# Side-chain swaps in a minibinder against a DUF4286 family protein

The surface this binder covers is a stretch of strands with helices and loops alongside, on a DUF4286 family protein from Muribaculaceae. It offers backbone hydrogen bonding, nonpolar side chains and a few acidic groups. All structures and outcomes here come from computation, not measurement, and real binding may differ.

Target sequence: MILVNTTFLVESGLEGEWTVWAHTVYIPTAVSAGYRHPLLMRVFSQEDNGGTTYALQIQCDGMPEASDWLDKLQPVLLDEINRRWGQHVLHFTTMMEEVERV

Starting binder, 90 residues: MSEEEEEVRTKEETVEDDGEEYFIEVELDGNGRIKIYIRTDDNVIEPTSRVPPGVDLRRLARLIVQRLGLPDPFVEALVSLLEELLEEAR

Backbone model:
Amino acid sequence: MILVNTTFLVESGLEGEWTVWAHTVYIPTAVSAGYRHPLLMRVFSQEDNGGTTYALQIQCDGMPEASDWLDKLQPVLLDEINRRWGQHVLHFTTMMEEVERV
Amino acid sequence: MSEEEEEVRTKEETVEDDGEEYFIEVELDGNGRIKIYIRTDDNVIEPTSRVPPGVDLRRLARLIVQRLGLPDPFVEALVSLLEELLEEAR
């Protein structure tokens, strides 16, 4: 199992608009394409980053599906974020593989 | 417009912190996608992003460094590499 985590730094005042978009556009797009267990979480931070940090996670079976997300589906969503909010919503994505238990 | 064979530009640098050496490589494709490789002796971290024009690269670098738990010297290294790549792409 591959966990795809996208971190968003959403500038103060935009949280409401962005979270609505994430719940109504980003997450449904991922679920419709077969990605599973979406989580949108607020990251607690002691530093003043001028905004709120979120982690948006989705899961898939392996690297081929994770690569399809990064190369084909996510760019469309990130382009919309960049058009709507530009530099006021920063983001980056990491991937993690589940360590299988016995 | 989608492009199947994108031009990829890369820059790389070695960062030292507390006697440990880190390798950083940054790639930029023709669609504005960034891929960062951060490698030590036993770990590889590959954050990716897609930046709009005019983004505050220092804010982005600080976010990455903070969330990944990287040493502070990585901020300036990432900014330097990203500035070079984005200038070449203009």
């Amino acid at each position: 199992m591959i966990l795809v985590n996208t971190t968003f730094l959403v500038e103060s005042g935009l949280e409401g608009e962005w979270t609505v978009w994430a719940h109504t556009v980003y997450i449904p797009t991922a679920v419709s394409a077969g990605y599973r267990h979406p989580l949108l979480m607020r990251v607690f931070s002691q530093e003043d980053n001028g905004g709120t940090t979120y982690a948006l996670q989705i899961q898939c079976d392996g690297m081929p599906e994770a690569s399809d997300w990064l190369d084909k589906l996510q760019p469309v969503l990130l382009d919309e974020i960049n058009r709507r909010w530009g530099q006021h919503v920063l983001h980056f994505t990491t991937m993690m593989e589940e360590v299988e238990r016995v | 417009m989608s492009e199947e064979e994108e031009e990829v530009r890369t820059k790389e640098e070695t960062v030292e912190d507390d006697g440990e050496e880190y390798f950083i490589e940054v790639e930029l494709d023709g669609n504005g996608r960034i891929k960062i490789y951060i490698r030590t002796d036993d770990n590889v971290i590959e954050p990716t992003s897609r930046v709009p024009p005019g983004v505050d690269l220092r804010r982005l670098a600080r976010l990455i460094v903070q969330r990944l738990g990287l040493p502070d010297p990585f901020v300036e290294a990432l900014v330097s590499l990203l500035e070079e790549l984005l200038e070449e792409a203009r």

At the start, the binder's fourth strand runs along target His91 to Thr93, and its first helix lies over target Thr7, Leu9, Leu90 and Phe92. Binder Arg33 and Arg50 form salt bridges with target Asp71 and Asp79, respectively. Each swap is made on the working design, the best so far, and compared with it.

## 1. P52A

The P52A variant is predicted to bind about as well as the working design. Binder Pro52, in a loop, rests against target Asn82 and Gly86, while alanine keeps only Asn82. The contact with Gly86 seems dispensable in this setting, but the swap brings no gain and proline stays.

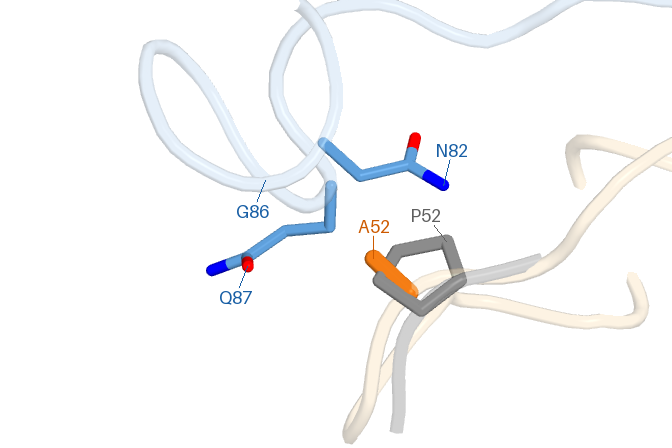
P52A beside target Asn82, Gly86 and Gln87, with the old side chain in gray, the new one in orange and target residues in blue. Throughout, dashed lines are the polar contacts of just the one model drawn; the discussion ignores those that don't recur across predictions.

## 2. R59Y

R59Y makes the design a poorer binder in the prediction. Arg59, on the binder's first helix, hydrogen-bonds to the backbone of target Asn49 and lies against target Leu90. Tyrosine loses the bond and only grazes Leu90, and binder Arg50 loses its backbone hydrogen bond to target Asn82. A rigid ring may be unable to follow arginine's path.

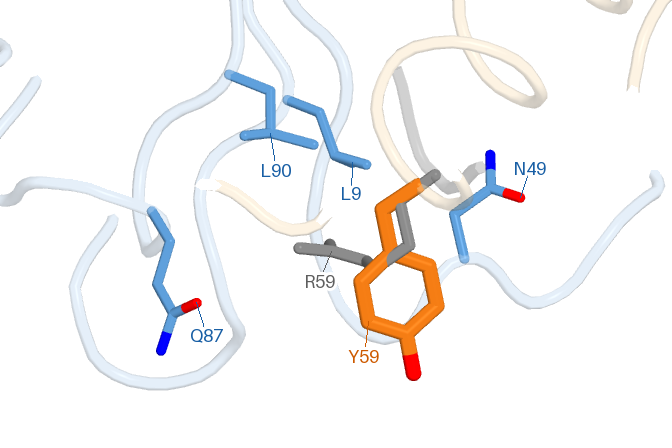
R59Y with target Leu9, Asn49, Gln87 and Leu90.

## 3. I64V

Next is I64V, and predicted affinity falls. Both side chains sit against target Phe92 from the first helix, and binder Arg67 even gains contact with target Val43. The contacts offer no clear cause, though valine, one carbon smaller, may fill the space less well.

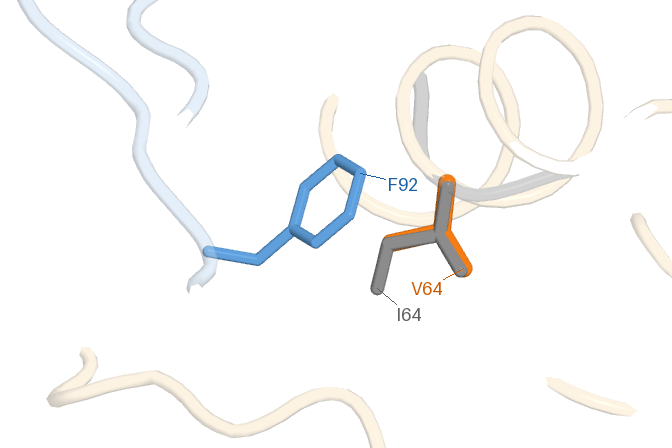
I64V with target Phe92.

## 4. G54P

In the G54P variant, the modelled interaction is weaker than in the working design. Glycine and proline alike just brush target Gln87, whose backbone gains a hydrogen bond from binder Arg59. That does not explain the decline; proline may restrict a binder loop that needs glycine's freedom.

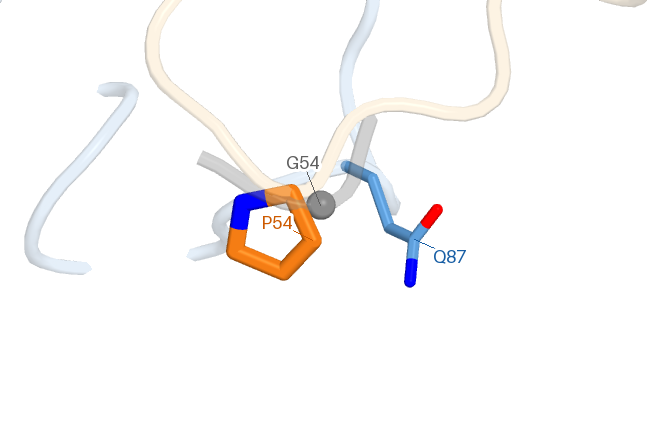
G54P with target Gln87.

## 5. E3V

E3V leaves the predicted association essentially unchanged. Neither side chain makes lasting contact with the target from this loop near the binder's N-terminus. Elsewhere, binder Arg59 gains a hydrogen bond to the backbone of target Gln87, and binder Pro52 leaves target Gly86. The swap is not kept.

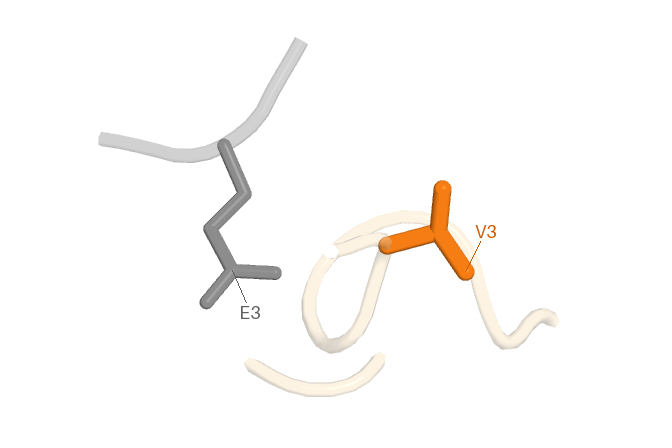
E3V, with the old binder laid onto the new pose and no target residue near enough to draw.

## 6. S49N

The S49N variant is predicted to be a much weaker binder. Ser49, on the binder's fourth strand, hydrogen-bonds to the backbone of target His91 and sits against target Phe92. Asparagine keeps both contacts and adds another hydrogen bond to His91. However, binder Arg50 loses its bond to target Asn82, binder Pro52 leaves target Gly86, and binder Leu68 leaves Phe92. The larger side chain may gain locally while unseating its surroundings.

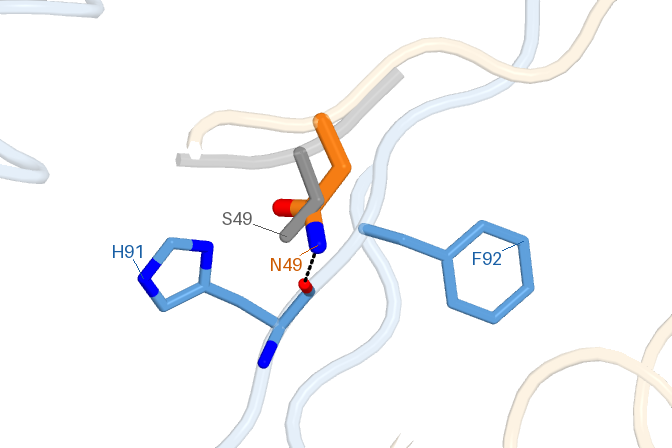
S49N with target His91 and Phe92.

## 7. L60R

L60R makes the design a far poorer binder in the prediction. Leu60, on the first helix, only lightly touches target Leu90 and His91. With arginine, the complex cannot be placed reliably, so there are no new contacts to interpret. A long, charged side chain may disrupt nonpolar packing at the interface or within the binder.

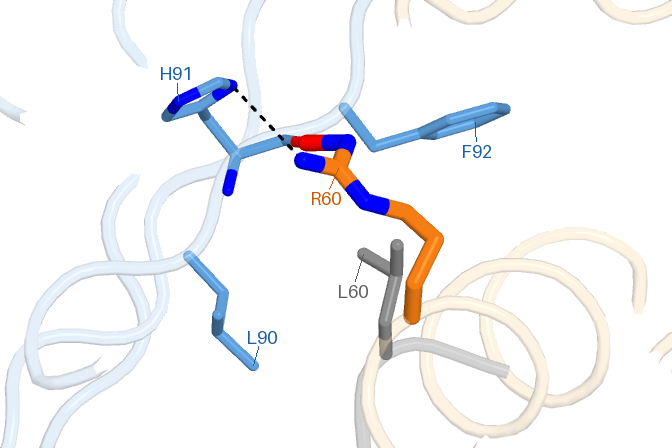
L60R with target Leu90, His91 and Phe92.

## 8. S49F

With S49F, computed affinity worsens. Phenylalanine still meets target Phe92 but has no hydroxyl to bond with the backbone of target His91. Binder Arg50 and Pro52 again lose target Asn82 and Gly86, respectively, and binder Arg59 shifts its backbone partner from target Asn49 to Gln87. Both larger replacements fare worse, which suggests that space around binder Ser49 is tight.

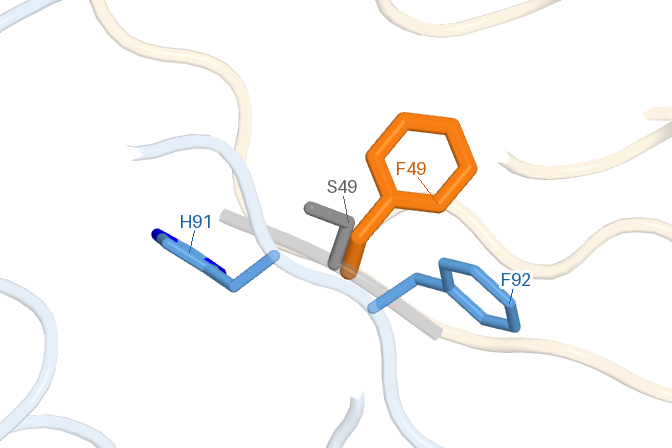
S49F with target His91 and Phe92.

## 9. R59K

In the R59K variant, the modelled interaction is about as strong as in the working design. Lysine gives up the hydrogen bond to target Asn49 but lies against target Leu9 as well as Leu90. That bond therefore looks replaceable, and a flexible, positive side chain may be what counts. Arginine stays.

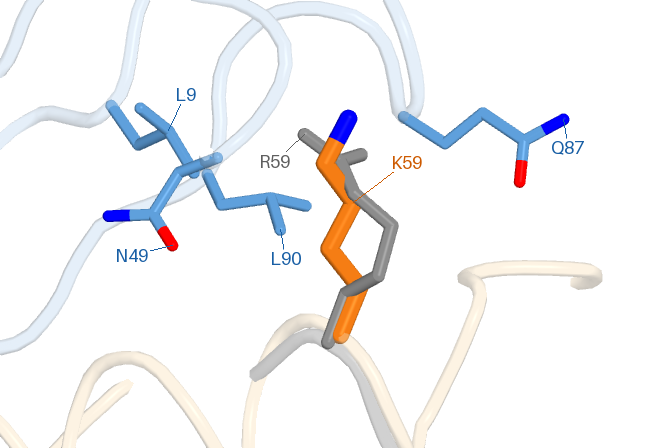
R59K with target Leu9, Asn49, Gln87 and Leu90.

## 10. R59W

R59W weakens the predicted association. Tryptophan rests on target Asn49 without arginine's hydrogen bond and loses target Leu90, while binder Val55 gains contact with target Gln87. Both aromatic replacements give up packing against Leu90 that lysine retains, consistent with a site that suits a slender chain.

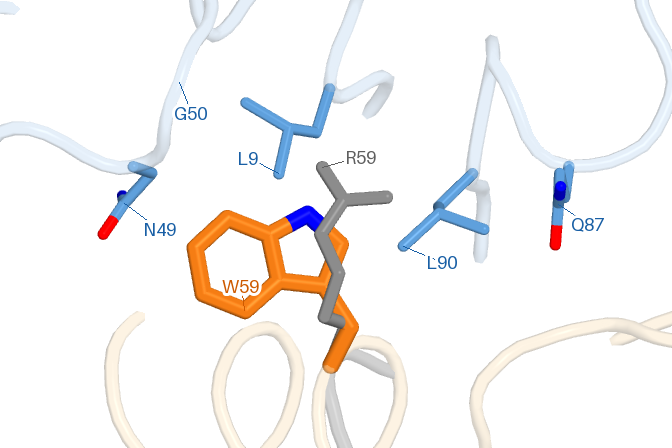
R59W with target Leu9, Asn49, Gly50, Gln87 and Leu90.

## 11. R67F

The R67F variant is expected to bind more weakly. Arg67, on the first helix, lies against target Phe92, and phenylalanine keeps that contact and adds target Thr7. But binder Gln66 loses its hydrogen bond to target Ser45, and binder Leu68 leaves Phe92. The ring may displace its neighbors more than it helps.

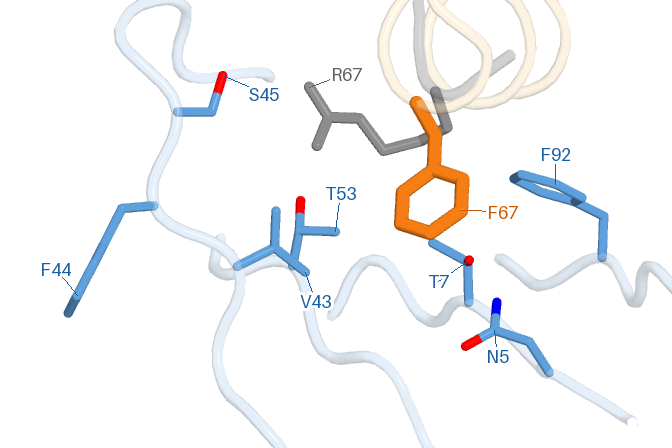
R67F with nearby target residues, including Thr7, Val43, Ser45 and Phe92.

## 12. L63W

L63W makes the design a better binder in the prediction. From the first helix, Leu63 covers target Thr7, Leu9, Leu90 and Phe92. Tryptophan keeps them all and extends to target Phe8 and His91, so its broad ring probably covers this part of the sheet more fully.

The surroundings adjust. Binder Val55 gains contact with target Gln87, and binder Arg59 moves its hydrogen bond from target Asn49 to Gln87. Binder Pro47 eases off target Phe92, and binder Gln66 loses its bond to target Ser45. L63W joins the working design.

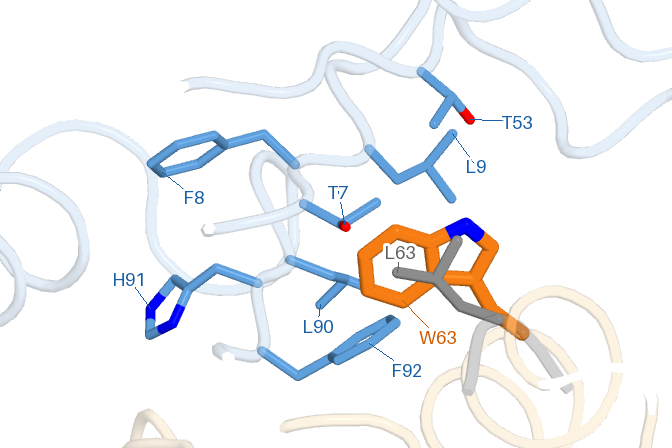
L63W with target Thr7, Phe8, Leu9, Thr53, Leu90, His91 and Phe92.

## 13. P47A

With P47A, predicted affinity improves. On the binder's fourth strand, proline and alanine both only skim target Phe92, Thr93 and Thr94, so the changes lie elsewhere. Binder Arg50 settles against target His91, and binder Pro52 trades target Asn82 for Gln87 and Leu90. Binder Arg59 loses its hold on those last two.

Removing proline's backbone constraint may let the strand seat better. The working design now carries L63W+P47A.

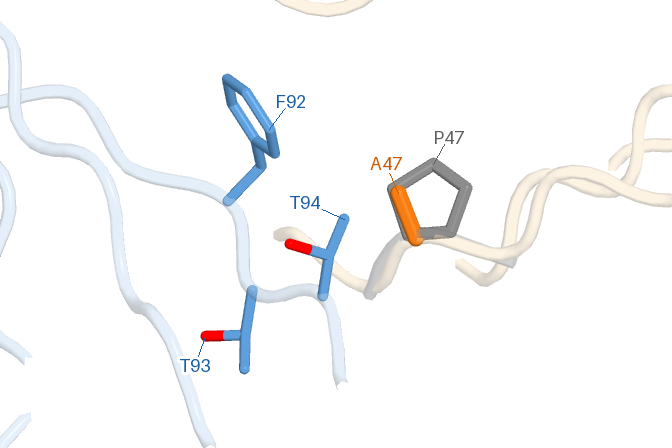
P47A with target Phe92, Thr93 and Thr94.

## 14. T48R

In the T48R variant, the modelled interaction is about as strong as before. The backbone hydrogen bond from this strand position to target Thr93 survives, and arginine adds packing against target Leu70 and a salt bridge with target Asp71. Binder Arg33, however, loses its own bonds to those same residues. One arginine appears simply to replace the other, and threonine stays.

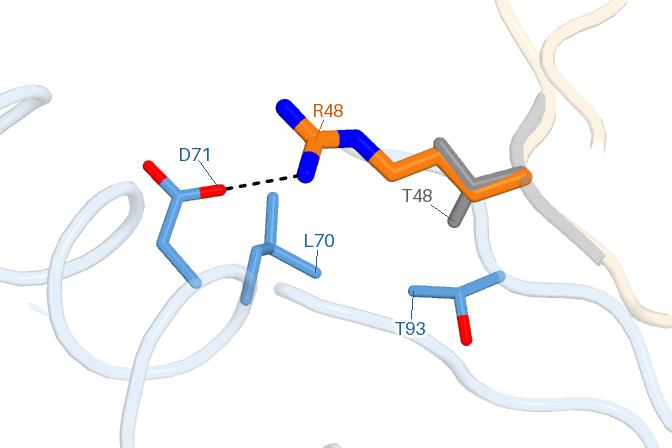
T48R with target Leu70, Asp71 and Thr93.

## 15. D72K

D72K weakens the predicted association. Neither side chain has a stable target contact from the binder's second helix. Binder Pro52 loses target Leu90 and binder Trp63 loses a contact with target Asn49, while binder Arg59 regains its bond to target Gln87. Any effect of the charge reversal seems indirect, and the contacts do not reveal how it arises.

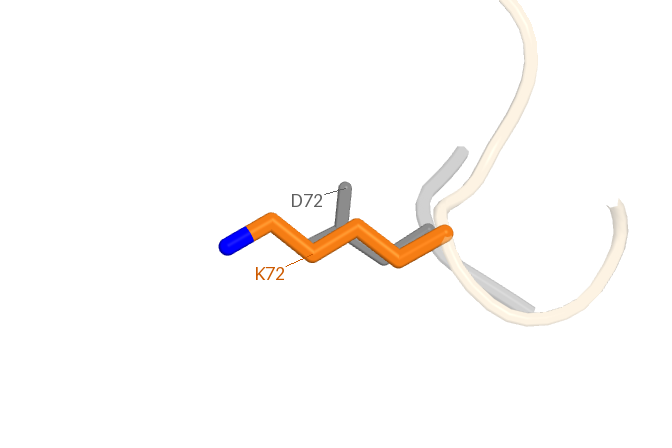
D72K, with no target residue near enough to draw.

## 16. P52A

P52A, now made on L63W+P47A, is predicted to give a weaker binder. Here proline lies against target Gly86, Gln87 and Leu90, whereas alanine meets Asn82 and Gly86. Binder Arg59 recovers Gln87 and Leu90, but binder Arg50 leaves target His91 and binder Trp63 leaves target Asn49.

The swap thus undoes much of the rearrangement that came with P47A. This may be why a change tolerated in design 1 is costly here.

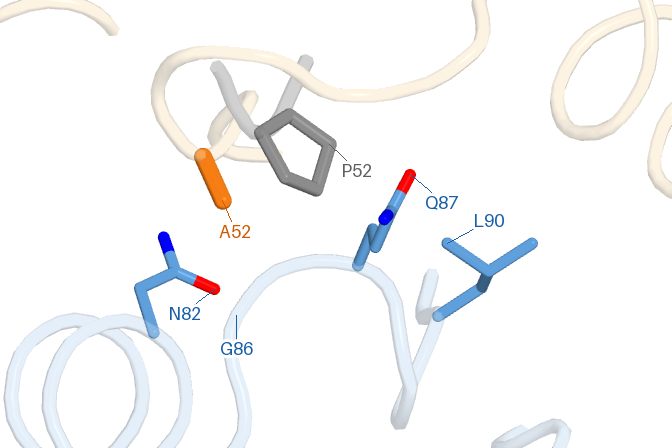
P52A with target Asn82, Gly86, Gln87 and Leu90.

## 17. R62K

R62K gives a roughly equivalent binder in the prediction. Neither side chain engages the target consistently from this spot on the first helix, and the positive charge is preserved. The working design is unchanged.

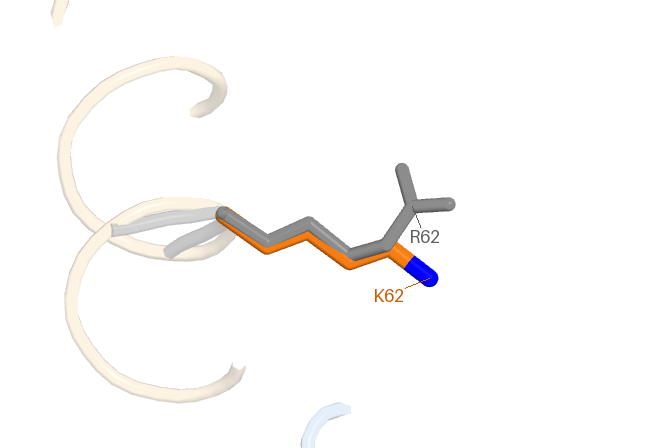
R62K, with no target residue near enough to draw.

## 18. R59K

With R59K on the current working design, computed affinity holds about steady. Binder Arg59 now only brushes target Leu9, Glu11, Asn49, Gln87 and Leu90. Lysine grazes Leu9 and Asn49, and binder Val55 picks up Leu90. As in design 9, the basic side chains seem interchangeable, and arginine stays.

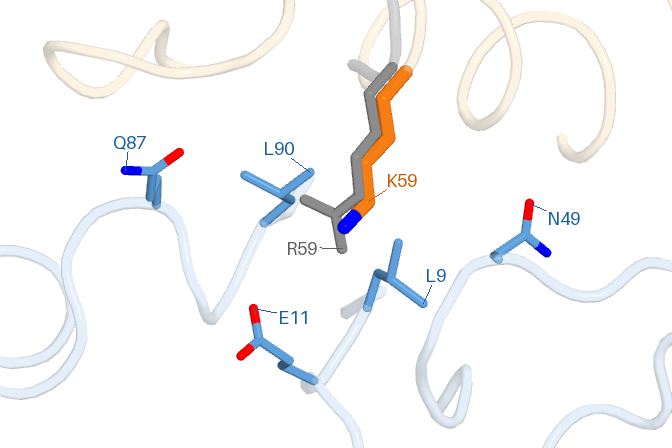
R59K with target Leu9, Glu11, Asn49, Gln87 and Leu90.

## 19. P53L

In the P53L variant, the modelled interaction is weaker. Binder Pro53 lightly touches target Asn82 and Gln87 from its loop, while leucine makes no lasting contact. Binder Arg33 loses its hydrogen bond to the backbone of target Leu70, binder Arg50 leaves target His91, and binder Pro52 leaves target Leu90. Proline may matter here for holding the loop's shape.

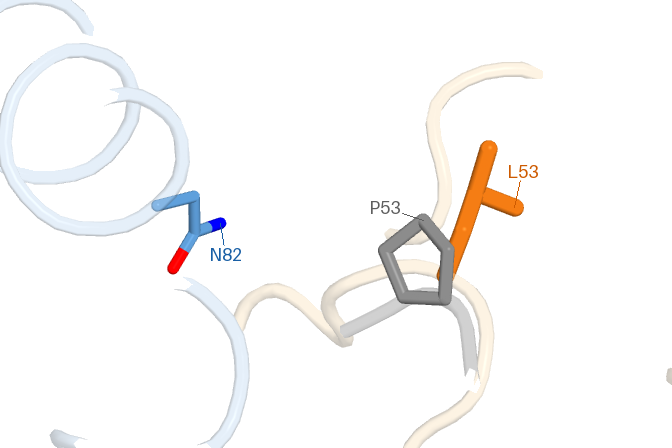
P53L with target Asn82.

## The resulting binder

The best design is L63W+P47A, from design 13. It is predicted to bind far better than the starting binder, with a confidently modelled interface.

Final sequence: MSEEEEEVRTKEETVEDDGEEYFIEVELDGNGRIKIYIRTDDNVIEATSRVPPGVDLRRLARWIVQRLGLPDPFVEALVSLLEELLEEAR

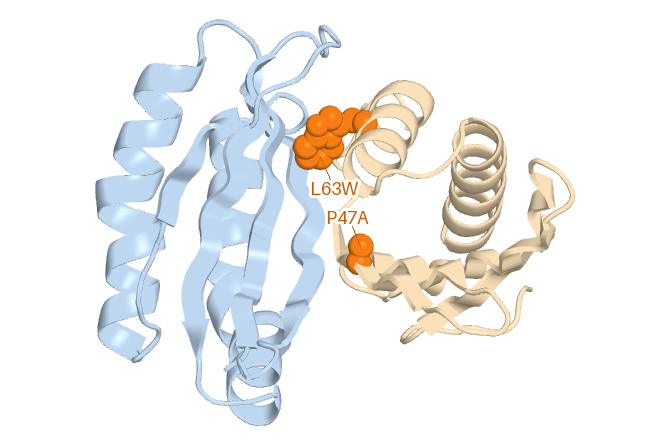
The whole final complex, with the target in pale blue, the binder in pale orange and the side chains changed from the start as orange spheres.

## What this target wants

The predictions favor broad nonpolar cover of the target's sheet. Binder Trp63 spans target Thr7 to Leu9 and Leu90 to Phe92, touches target Asn49 and hydrogen-bonds to target Thr53. Binder Ile64, Arg67 and Leu68 gather around target Phe92, and binder Leu60 meets target Leu90.

They also favor a closely seated binder strand, with alanine at position 47, a backbone bond from 48 to target Thr93, and a small serine at 49 bonding to target His91. Binder Arg33 and Arg50 pair with target Asp71 and Asp79, and a second arginine reaching Asp71 adds no predicted benefit. The binder loop does best with Pro52, Pro53 and Gly54, and binder position 59 accepts arginine or lysine.

The modelled results argue most strongly against asparagine at binder position 49 and arginine at 60. They also disfavor the aromatic swaps tried at 49, 59 and 67, valine at 64 and lysine at 72. An added contact is worth judging by what happens to its neighbors, and a neutral swap is worth rechecking once the interface has shifted.